Designing a minibinder against a Bacillus DUF2513 protein

The site on this DUF2513 domain-containing protein from Bacillus posed a problem of mixed chemistry. Its largely helical surface set greasy side chains beside glutamates and lysines, so a binder had to cover the former without leaving buried charges unpaired. All structures and outcomes here were computed, and none was measured in an assay.

Target sequence: MEKLTIKEQVVLAYYVQYYLGNDPNIMAELHEILTEGMDTAAYETSLARLAEEGLLNGTDAIPLSPIENGGDKITQPMITNKGIMHIDNILDIQSYAVEGNKLSYIKNSILTNNLDLSVDVIAAFVKKAVEIN

Starting binder, a 90-residue design with two helices: SEELARLAEPAEFLYRLELALTRVYRRAEERFREKLRRTDDEEERERLRREFRELERFFREAKRAIRAERRRYRLLVMVARAEEKARRRQ

Predicted structure:
């Protein structure tokens, strides 16, 4: 499996959220995961692109609570059937596979393609910090 | 679960690594401010500023790399949580 683009990581996260359900704590955790390690503009651009492509719905009110309805937009991003098929196709998963088998396949694919932690960029920073002193 | 805790270890390590690098950066920033306070020559002050801006760039790059890897491991944990939930429904 090739490395996923930023957009693909975003839609994969909502693919996983679909199976985890609508618990507000899960949605908040997912949002934190997606945004802590990603530039906010890149995340928002990815959501706009995914909505335009029909892979996600409800992309215009993040991080609003998915259960609030008092005059605020009450949307959470939700993966569409087209989005599910998109992820299945990228990962070469048969779309009719049972839920648990699909998730096991995805987990093992990520583990198999897990890269060793690269320290080159970190070492460059530490070396520069020492040199300036 | 034991599997979830094990799968979460790389993300926790990367979080602590970022904290450690941030401490290195903050100490360098403190030293830069001290050097700048003791320097009157404008050319030397500007040299110090350029050096520090370069260090800032290296720090941002290191932090970005750490966070990108951490996100990948955190997504793995979320997949594993979904897998466990699916198995309990069987």
């Amino acid at each position: 499996m090739e490395k996923l683009t930023i957009k693909e990581q975003v839609v994969l996260a909502y693919y996983v959220q679909y199976y985890l359900g609508n618990d507000p704590n899960i949605m908040a955790e997912l949002h934190e995961i997606l945004t802590e390690g990603m530039d906010t503009a890149a995340y928002e651009t990815s959501l706009a692109r995914l909505a335009e492509e029909g892979l996600l719905n409800g992309t215009d009110a993040i991080p609003l609570s998915p259960i609030e309805n008092g005059g605020d937009k009450i949307t959470q991003p939700m993966i569409t059937n087209k989005g599910i098929m998109h992820i299945d196709n990228i990962l070469d998963i048969q779309s009719y596979a049972v839920e648990g088998n699909k998730l096991s396949y995805i987990k093992n694919s990520i583990l198999t393609n897990n890269l060793d932690l690269s320290v080159d960029v970190i070492a460059a920073f530490v070396k520069k910090a020492v040199e300036i002193n | 679960s034991e599997e979830l805790a094990r799968l979460a270890e790389p993300a926790e390590f990367l979080y602590r690594l970022e904290l450690a690098l941030t401490r290195v950066y903050r100490r360098a920033e403190e030293r830069f401010r001290e050097k700048l306070r003791r320097t009157d020559d404008e050319e030397e002050r500007e040299r110090l500023r350029r050096e520090f801006r370069e260090l800032e760039r290296f720090f941002r790059e290191a932090k970005r790399a750490i966070r990108a890897e951490r996100r990948r491991y955190r997504l793995l944990v979320m997949v594993a949580r979904a897998e466990e939930k699916a198995r309990r429904r069987q």

Each trial changed the binder and was compared with the template, the best design up to that point.

The first trial, R71H, replaced an arginine that hydrogen-bonded to the target's Gln9 and lay against Ile33, Leu34 and Met38. Predicted engagement fell sharply, and the variant could not be placed reliably. Histidine probably lacked the reach to serve both the polar and the nonpolar partners.

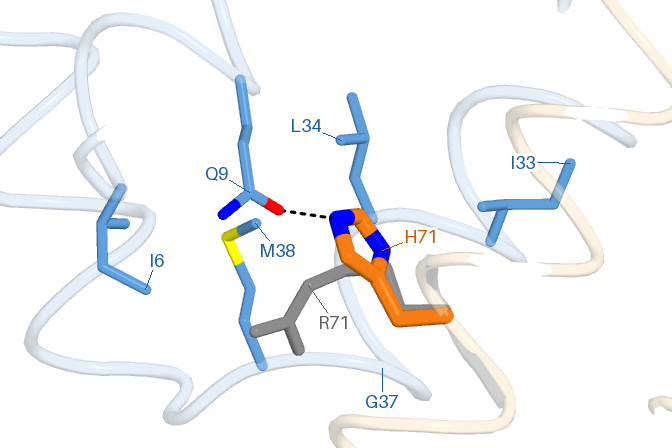
R71H near target Gln9, Ile33, Leu34 and Met38, with the old side chain gray, the new one orange and target residues blue. Throughout, dashed lines are the polar contacts of just the one model drawn; the text follows the consensus of the predictions, so the two can differ.

L75A shortened a leucine that touched the target's Ala13 and Ile33. The effect was strongly unfavorable for predicted binding. No dependable complex emerged, perhaps because a methyl group left this hydrophobic spot unfilled.

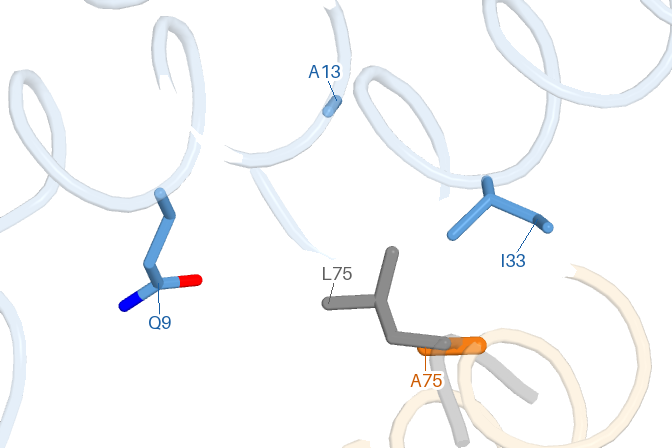
L75A with target Gln9, Ala13 and Ile33.

F58L exchanged a ring that rested on the target's Ala124, Phe125 and Lys128. It rendered the binder stickier in the prediction and entered the template. Leucine kept those partners, while binder Ala62 reached target Ile122 and binder Val79 reached target Val16. The smaller side chain may have let the helix settle closer, although binder Glu54 lost its salt bridge to target Lys128.

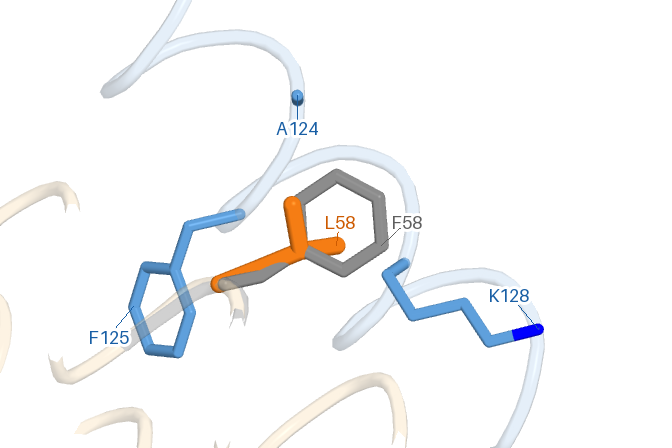
F58L with target Ala124, Phe125 and Lys128.

M78S replaced a methionine lying among the target's Leu20, Glu29, Leu30 and Ile33. The variant's predicted grip was looser than before. Serine only grazed the surrounding side chains and was probably too small and polar for this hollow.

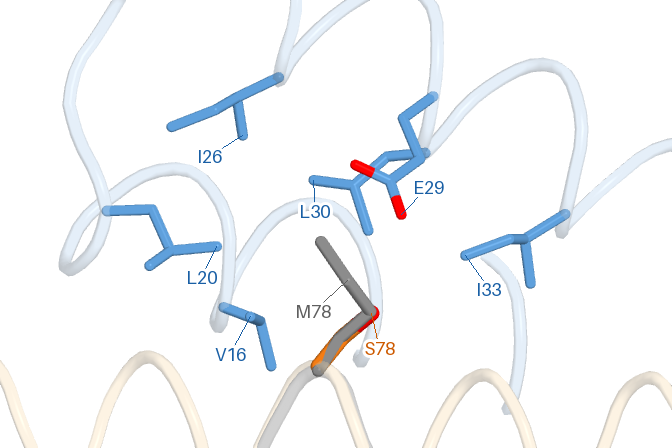
M78S with target Val16, Leu20, Leu30 and Ile33.

L76D put an acid in place of a leucine touching the target's Lys107, Ile110 and Leu111. Predicted engagement was greatly reduced, and no credible arrangement was found. Burying a carboxylate against nonpolar side chains likely cost more than the nearby lysine could repay.

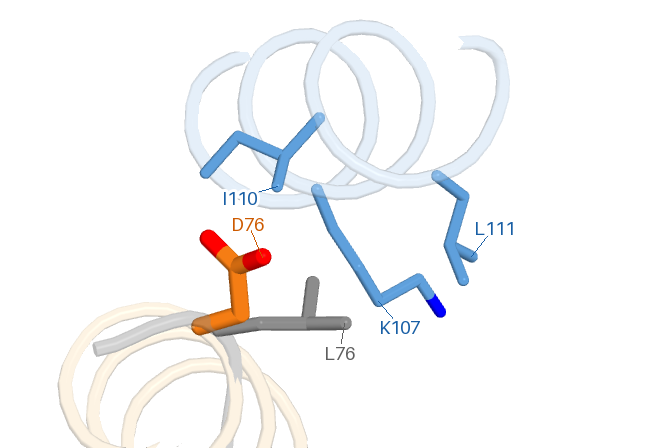
L76D laid onto the earlier design's pose, with target Lys107, Ile110 and Leu111.

K35Y, L55I and A82P came together. On the target, the lysine had hydrogen-bonded to the Ile132 backbone, the leucine had met Phe125, Lys128, Ala129 and Ile132, and the alanine had touched Leu20 and Leu103. The set was highly unfavorable for predicted binding and left the placement uncertain. Proline may have disrupted the helix, but no change was isolated.

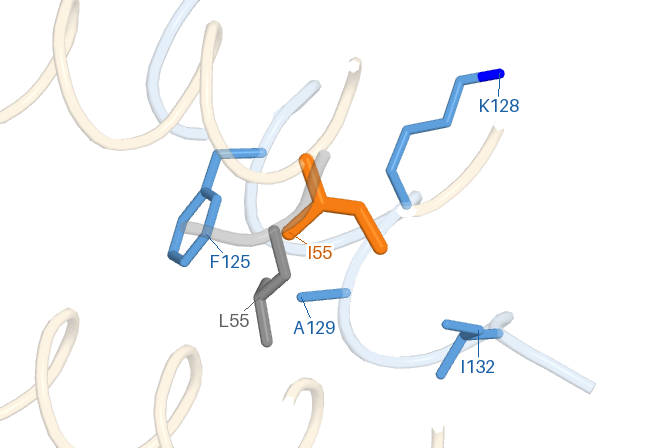
L55I with target Phe125, Lys128, Ala129 and Ile132.

Y25K replaced a tyrosine resting on the target's Phe125. It made the modelled binder no more or less sticky, and the template stayed. Lysine still touched that ring, presumably through its methylene groups.

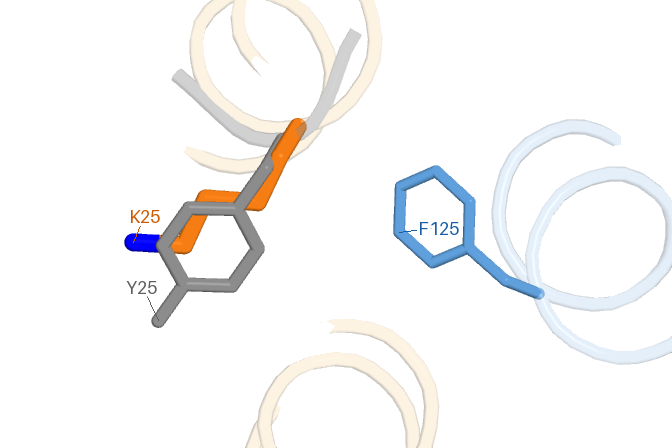
Y25K with target Phe125.

L55Y, L58Y and R74V were combined. Both leucines had lain around the target's Phe125 and Lys128, while the arginine had formed salt bridges with its Glu32 and Glu36 and touched Ile33. The predicted grip was far looser, with no trustworthy complex. Crowding by the tyrosines, loss of the charge pairs, or both could have been responsible.

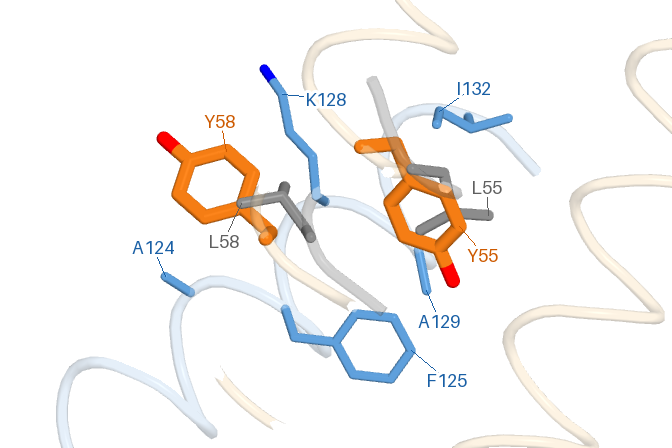
L55Y and L58Y with target Ala124, Phe125, Lys128, Ala129 and Ile132.

F52L altered a residue that only brushed the target's Ile132. Predicted engagement was comparable to that of the template, which was retained. Leucine made no lasting contact, while binder Ala28 and Phe32 met target Ala129 and Ile132, respectively. The position appeared peripheral.

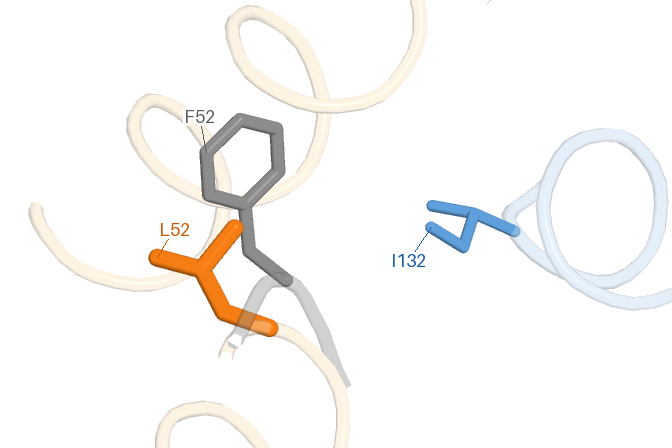
F52L with target Ile132.

F59N removed another ring touching the target's Phe125. The effect was neutral for predicted binding, and the change was not kept. Asparagine held that contact, and other binder residues gained contacts with target Leu115 and Leu117. Either the ring contributed little or those gains offset its loss.

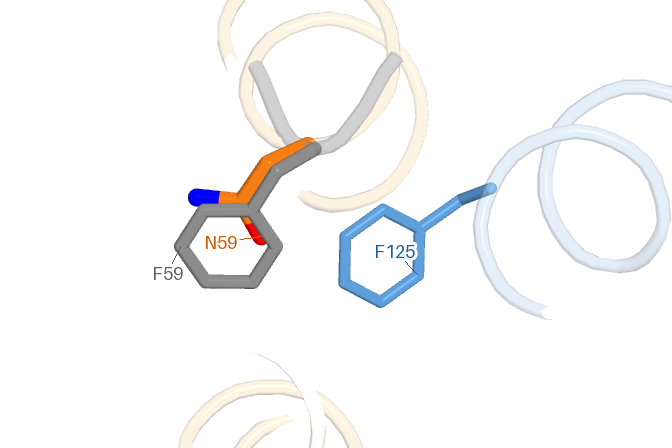
F59N with target Phe125.

A62E enlarged an alanine that sat against the target's Ile122. It rendered the binder less sticky in the prediction. Glutamate met target Val121 instead, and binder Leu21 and Ile66 also lost Ile122. A long, charged side chain probably pushed this close nonpolar contact apart.

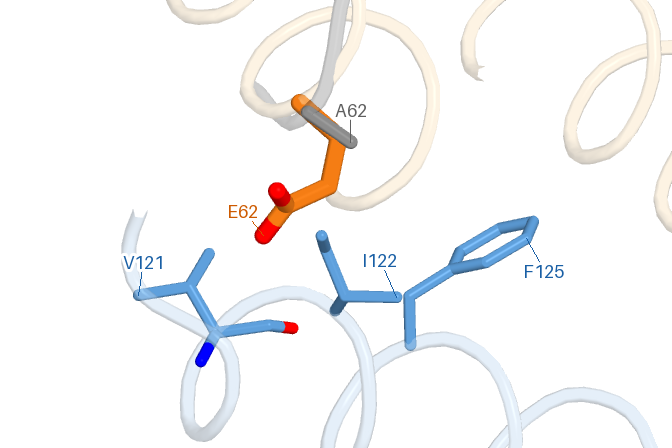
A62E with target Val121, Ile122 and Phe125.

R74I replaced the arginine that paired with the target's Glu32 and Glu36 and touched Ile33. The computed grip was looser than before. Isoleucine kept Ile33 but could form neither salt bridge, and neighboring binder residues lost contacts along the same target helix. This acidic edge seemed to call for a positive charge.

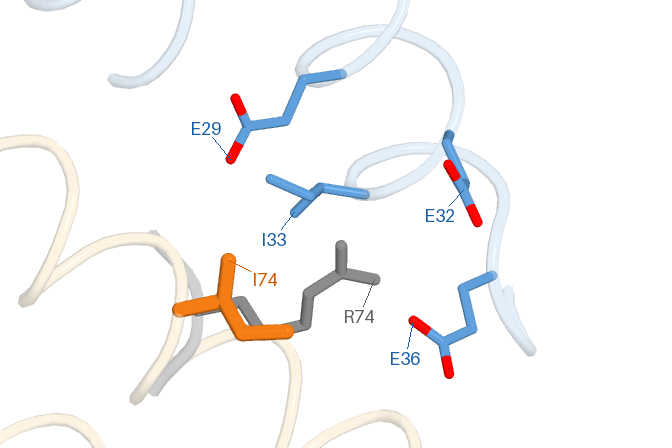
R74I with target Glu32, Ile33 and Glu36.

Y25H returned to the tyrosine beside the target's Phe125. Predicted engagement was reduced relative to the template. Histidine kept the contact, and the binder gained others elsewhere, so the contacts did not explain why it fared worse when lysine had been tolerated.

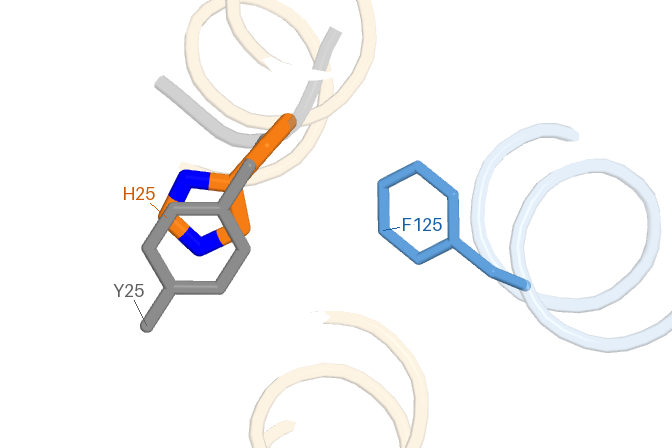
Y25H with target Phe125.

M78F revisited the methionine among the target's Leu20, Glu29, Leu30 and Ile33. The effect was strongly favorable for predicted binding, and the variant became the template. The ring met target Val16, Gln17, Leu20, Ile26 and Leu30, although binder Leu76 lost target Ile110 and Leu111. Taken with the serine result, this suggested a pocket that rewarded hydrophobic bulk.

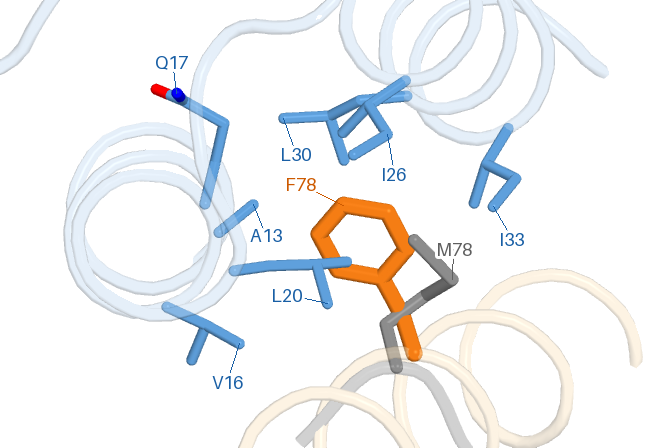
M78F with target Val16, Gln17, Leu20, Ile26 and Leu30.

A65N changed an alanine that just skimmed the target's Leu117. It left the modelled binder less sticky. Asparagine only grazed target Asp116, Leu117 and Ser118, while contacts elsewhere were both gained and lost. No clear cause emerged.

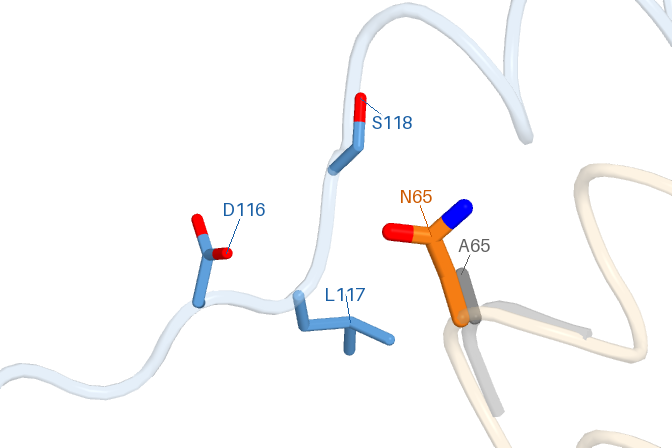
A65N with target Asp116, Leu117 and Ser118.

E51D, L76Y and A86I altered residues touching the target's Ile132, Lys107 and Glu99, respectively. The predicted grip was looser than before. On the target, aspartate added a salt bridge to Lys128, tyrosine added Leu111 and isoleucine added Leu103, but binder Val79 and Ala82 lost Leu103. The larger side chains may have displaced the helix, though blame could not be assigned.

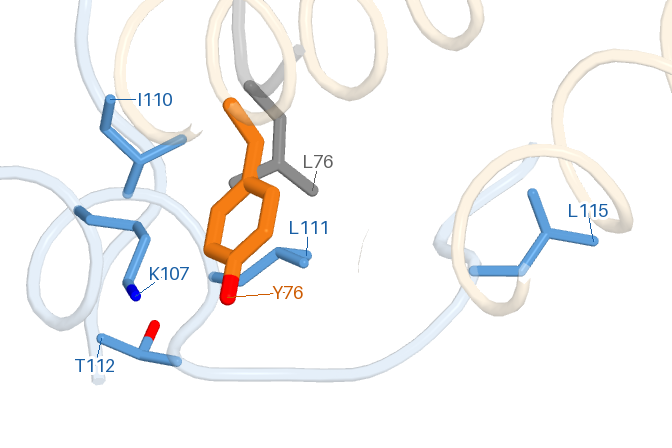
L76Y with target Lys107, Ile110, Leu111 and Leu115.

L7F, R72L and V79T came together. The leucine had no regular target partner, the arginine lay against the target's Leu115, and the valine touched its Val16, Leu103, Ile106, Lys107 and Leu111. Predicted engagement improved, and all three entered the template. Phenylalanine reached Leu111, the new leucine met Gln9 and Leu115, and threonine kept Val16, Ile106 and Lys107. Better nonpolar cover around Leu111 and Leu115 may have helped, but no single change could be credited.

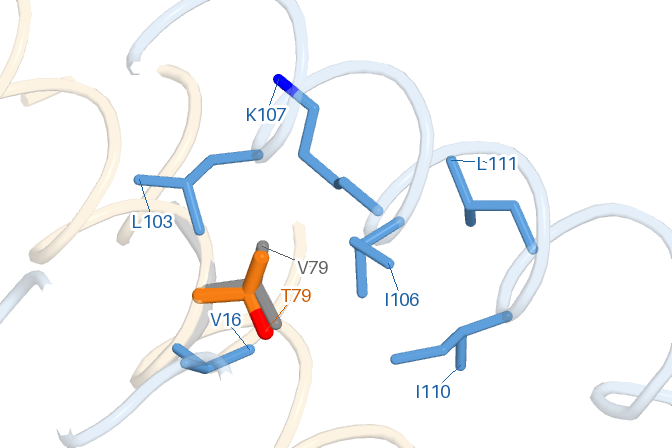
V79T with target Val16, Leu103, Ile106 and Lys107.

V24I, R31K and A65N were combined. The valine had touched the target's Phe125, the arginine had hydrogen-bonded to its Asn133, and the alanine had skimmed Leu117 and Val121. The net effect was neutral for predicted binding, and none was kept. Isoleucine retained Phe125, lysine touched Asn133 without the hydrogen bond, and asparagine remained marginal. The earlier cost of A65N may have been offset or may have depended on the template.

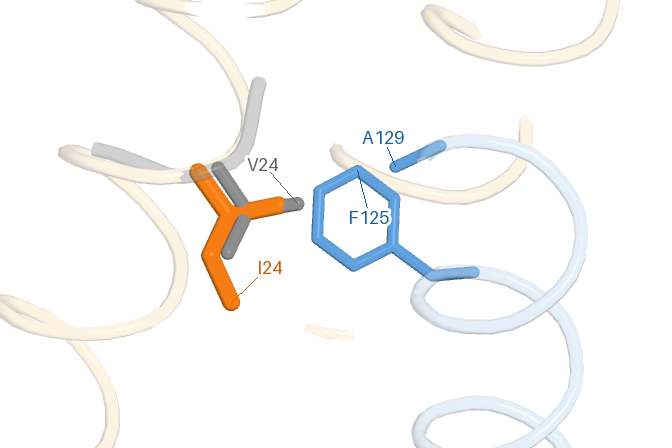
V24I with target Phe125 and Ala129.

The best design overall carried L7F, F58L, R72L, M78F and V79T. It was predicted to bind far better than the start, with a confidently modelled interface.

Final sequence: SEELARFAEPAEFLYRLELALTRVYRRAEERFREKLRRTDDEEERERLRREFRELERLFREAKRAIRAERRLYRLLVFTARAEEKARRRQ

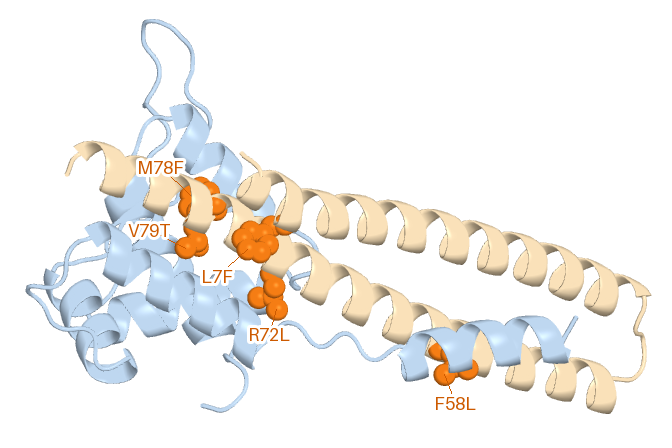
The final complex, with the target pale blue, the binder pale orange and side chains that differ from the start as orange spheres.

The predictions favored a binder anchored by its second helix. Position 78 did best with a large hydrophobic ring in the pocket lined by target Val16, Leu20, Ile26 and Leu30. Leucine suited position 75, against target Ile33, and position 76, against target Ile110 and Leu111. Arginine was preferred at 71, reaching target Gln9, and at 74, pairing with target Glu32 and Glu36. Around target Phe125 and Ile122, the fit favored leucine over phenylalanine at 58 and a small residue at 62. Binder Phe7, Leu72 and Thr79 were supported only as a set.

The predictions argued against shrinking 71, 75 or 78, placing an acid at 62 or 76, and removing the charge at 74. Histidine at 25 and asparagine alone at 65 were also disfavored, for unclear reasons, and proline within the helix remained suspect. Positions 52 and 59 each tolerated the substitution tried, suggesting more freedom there.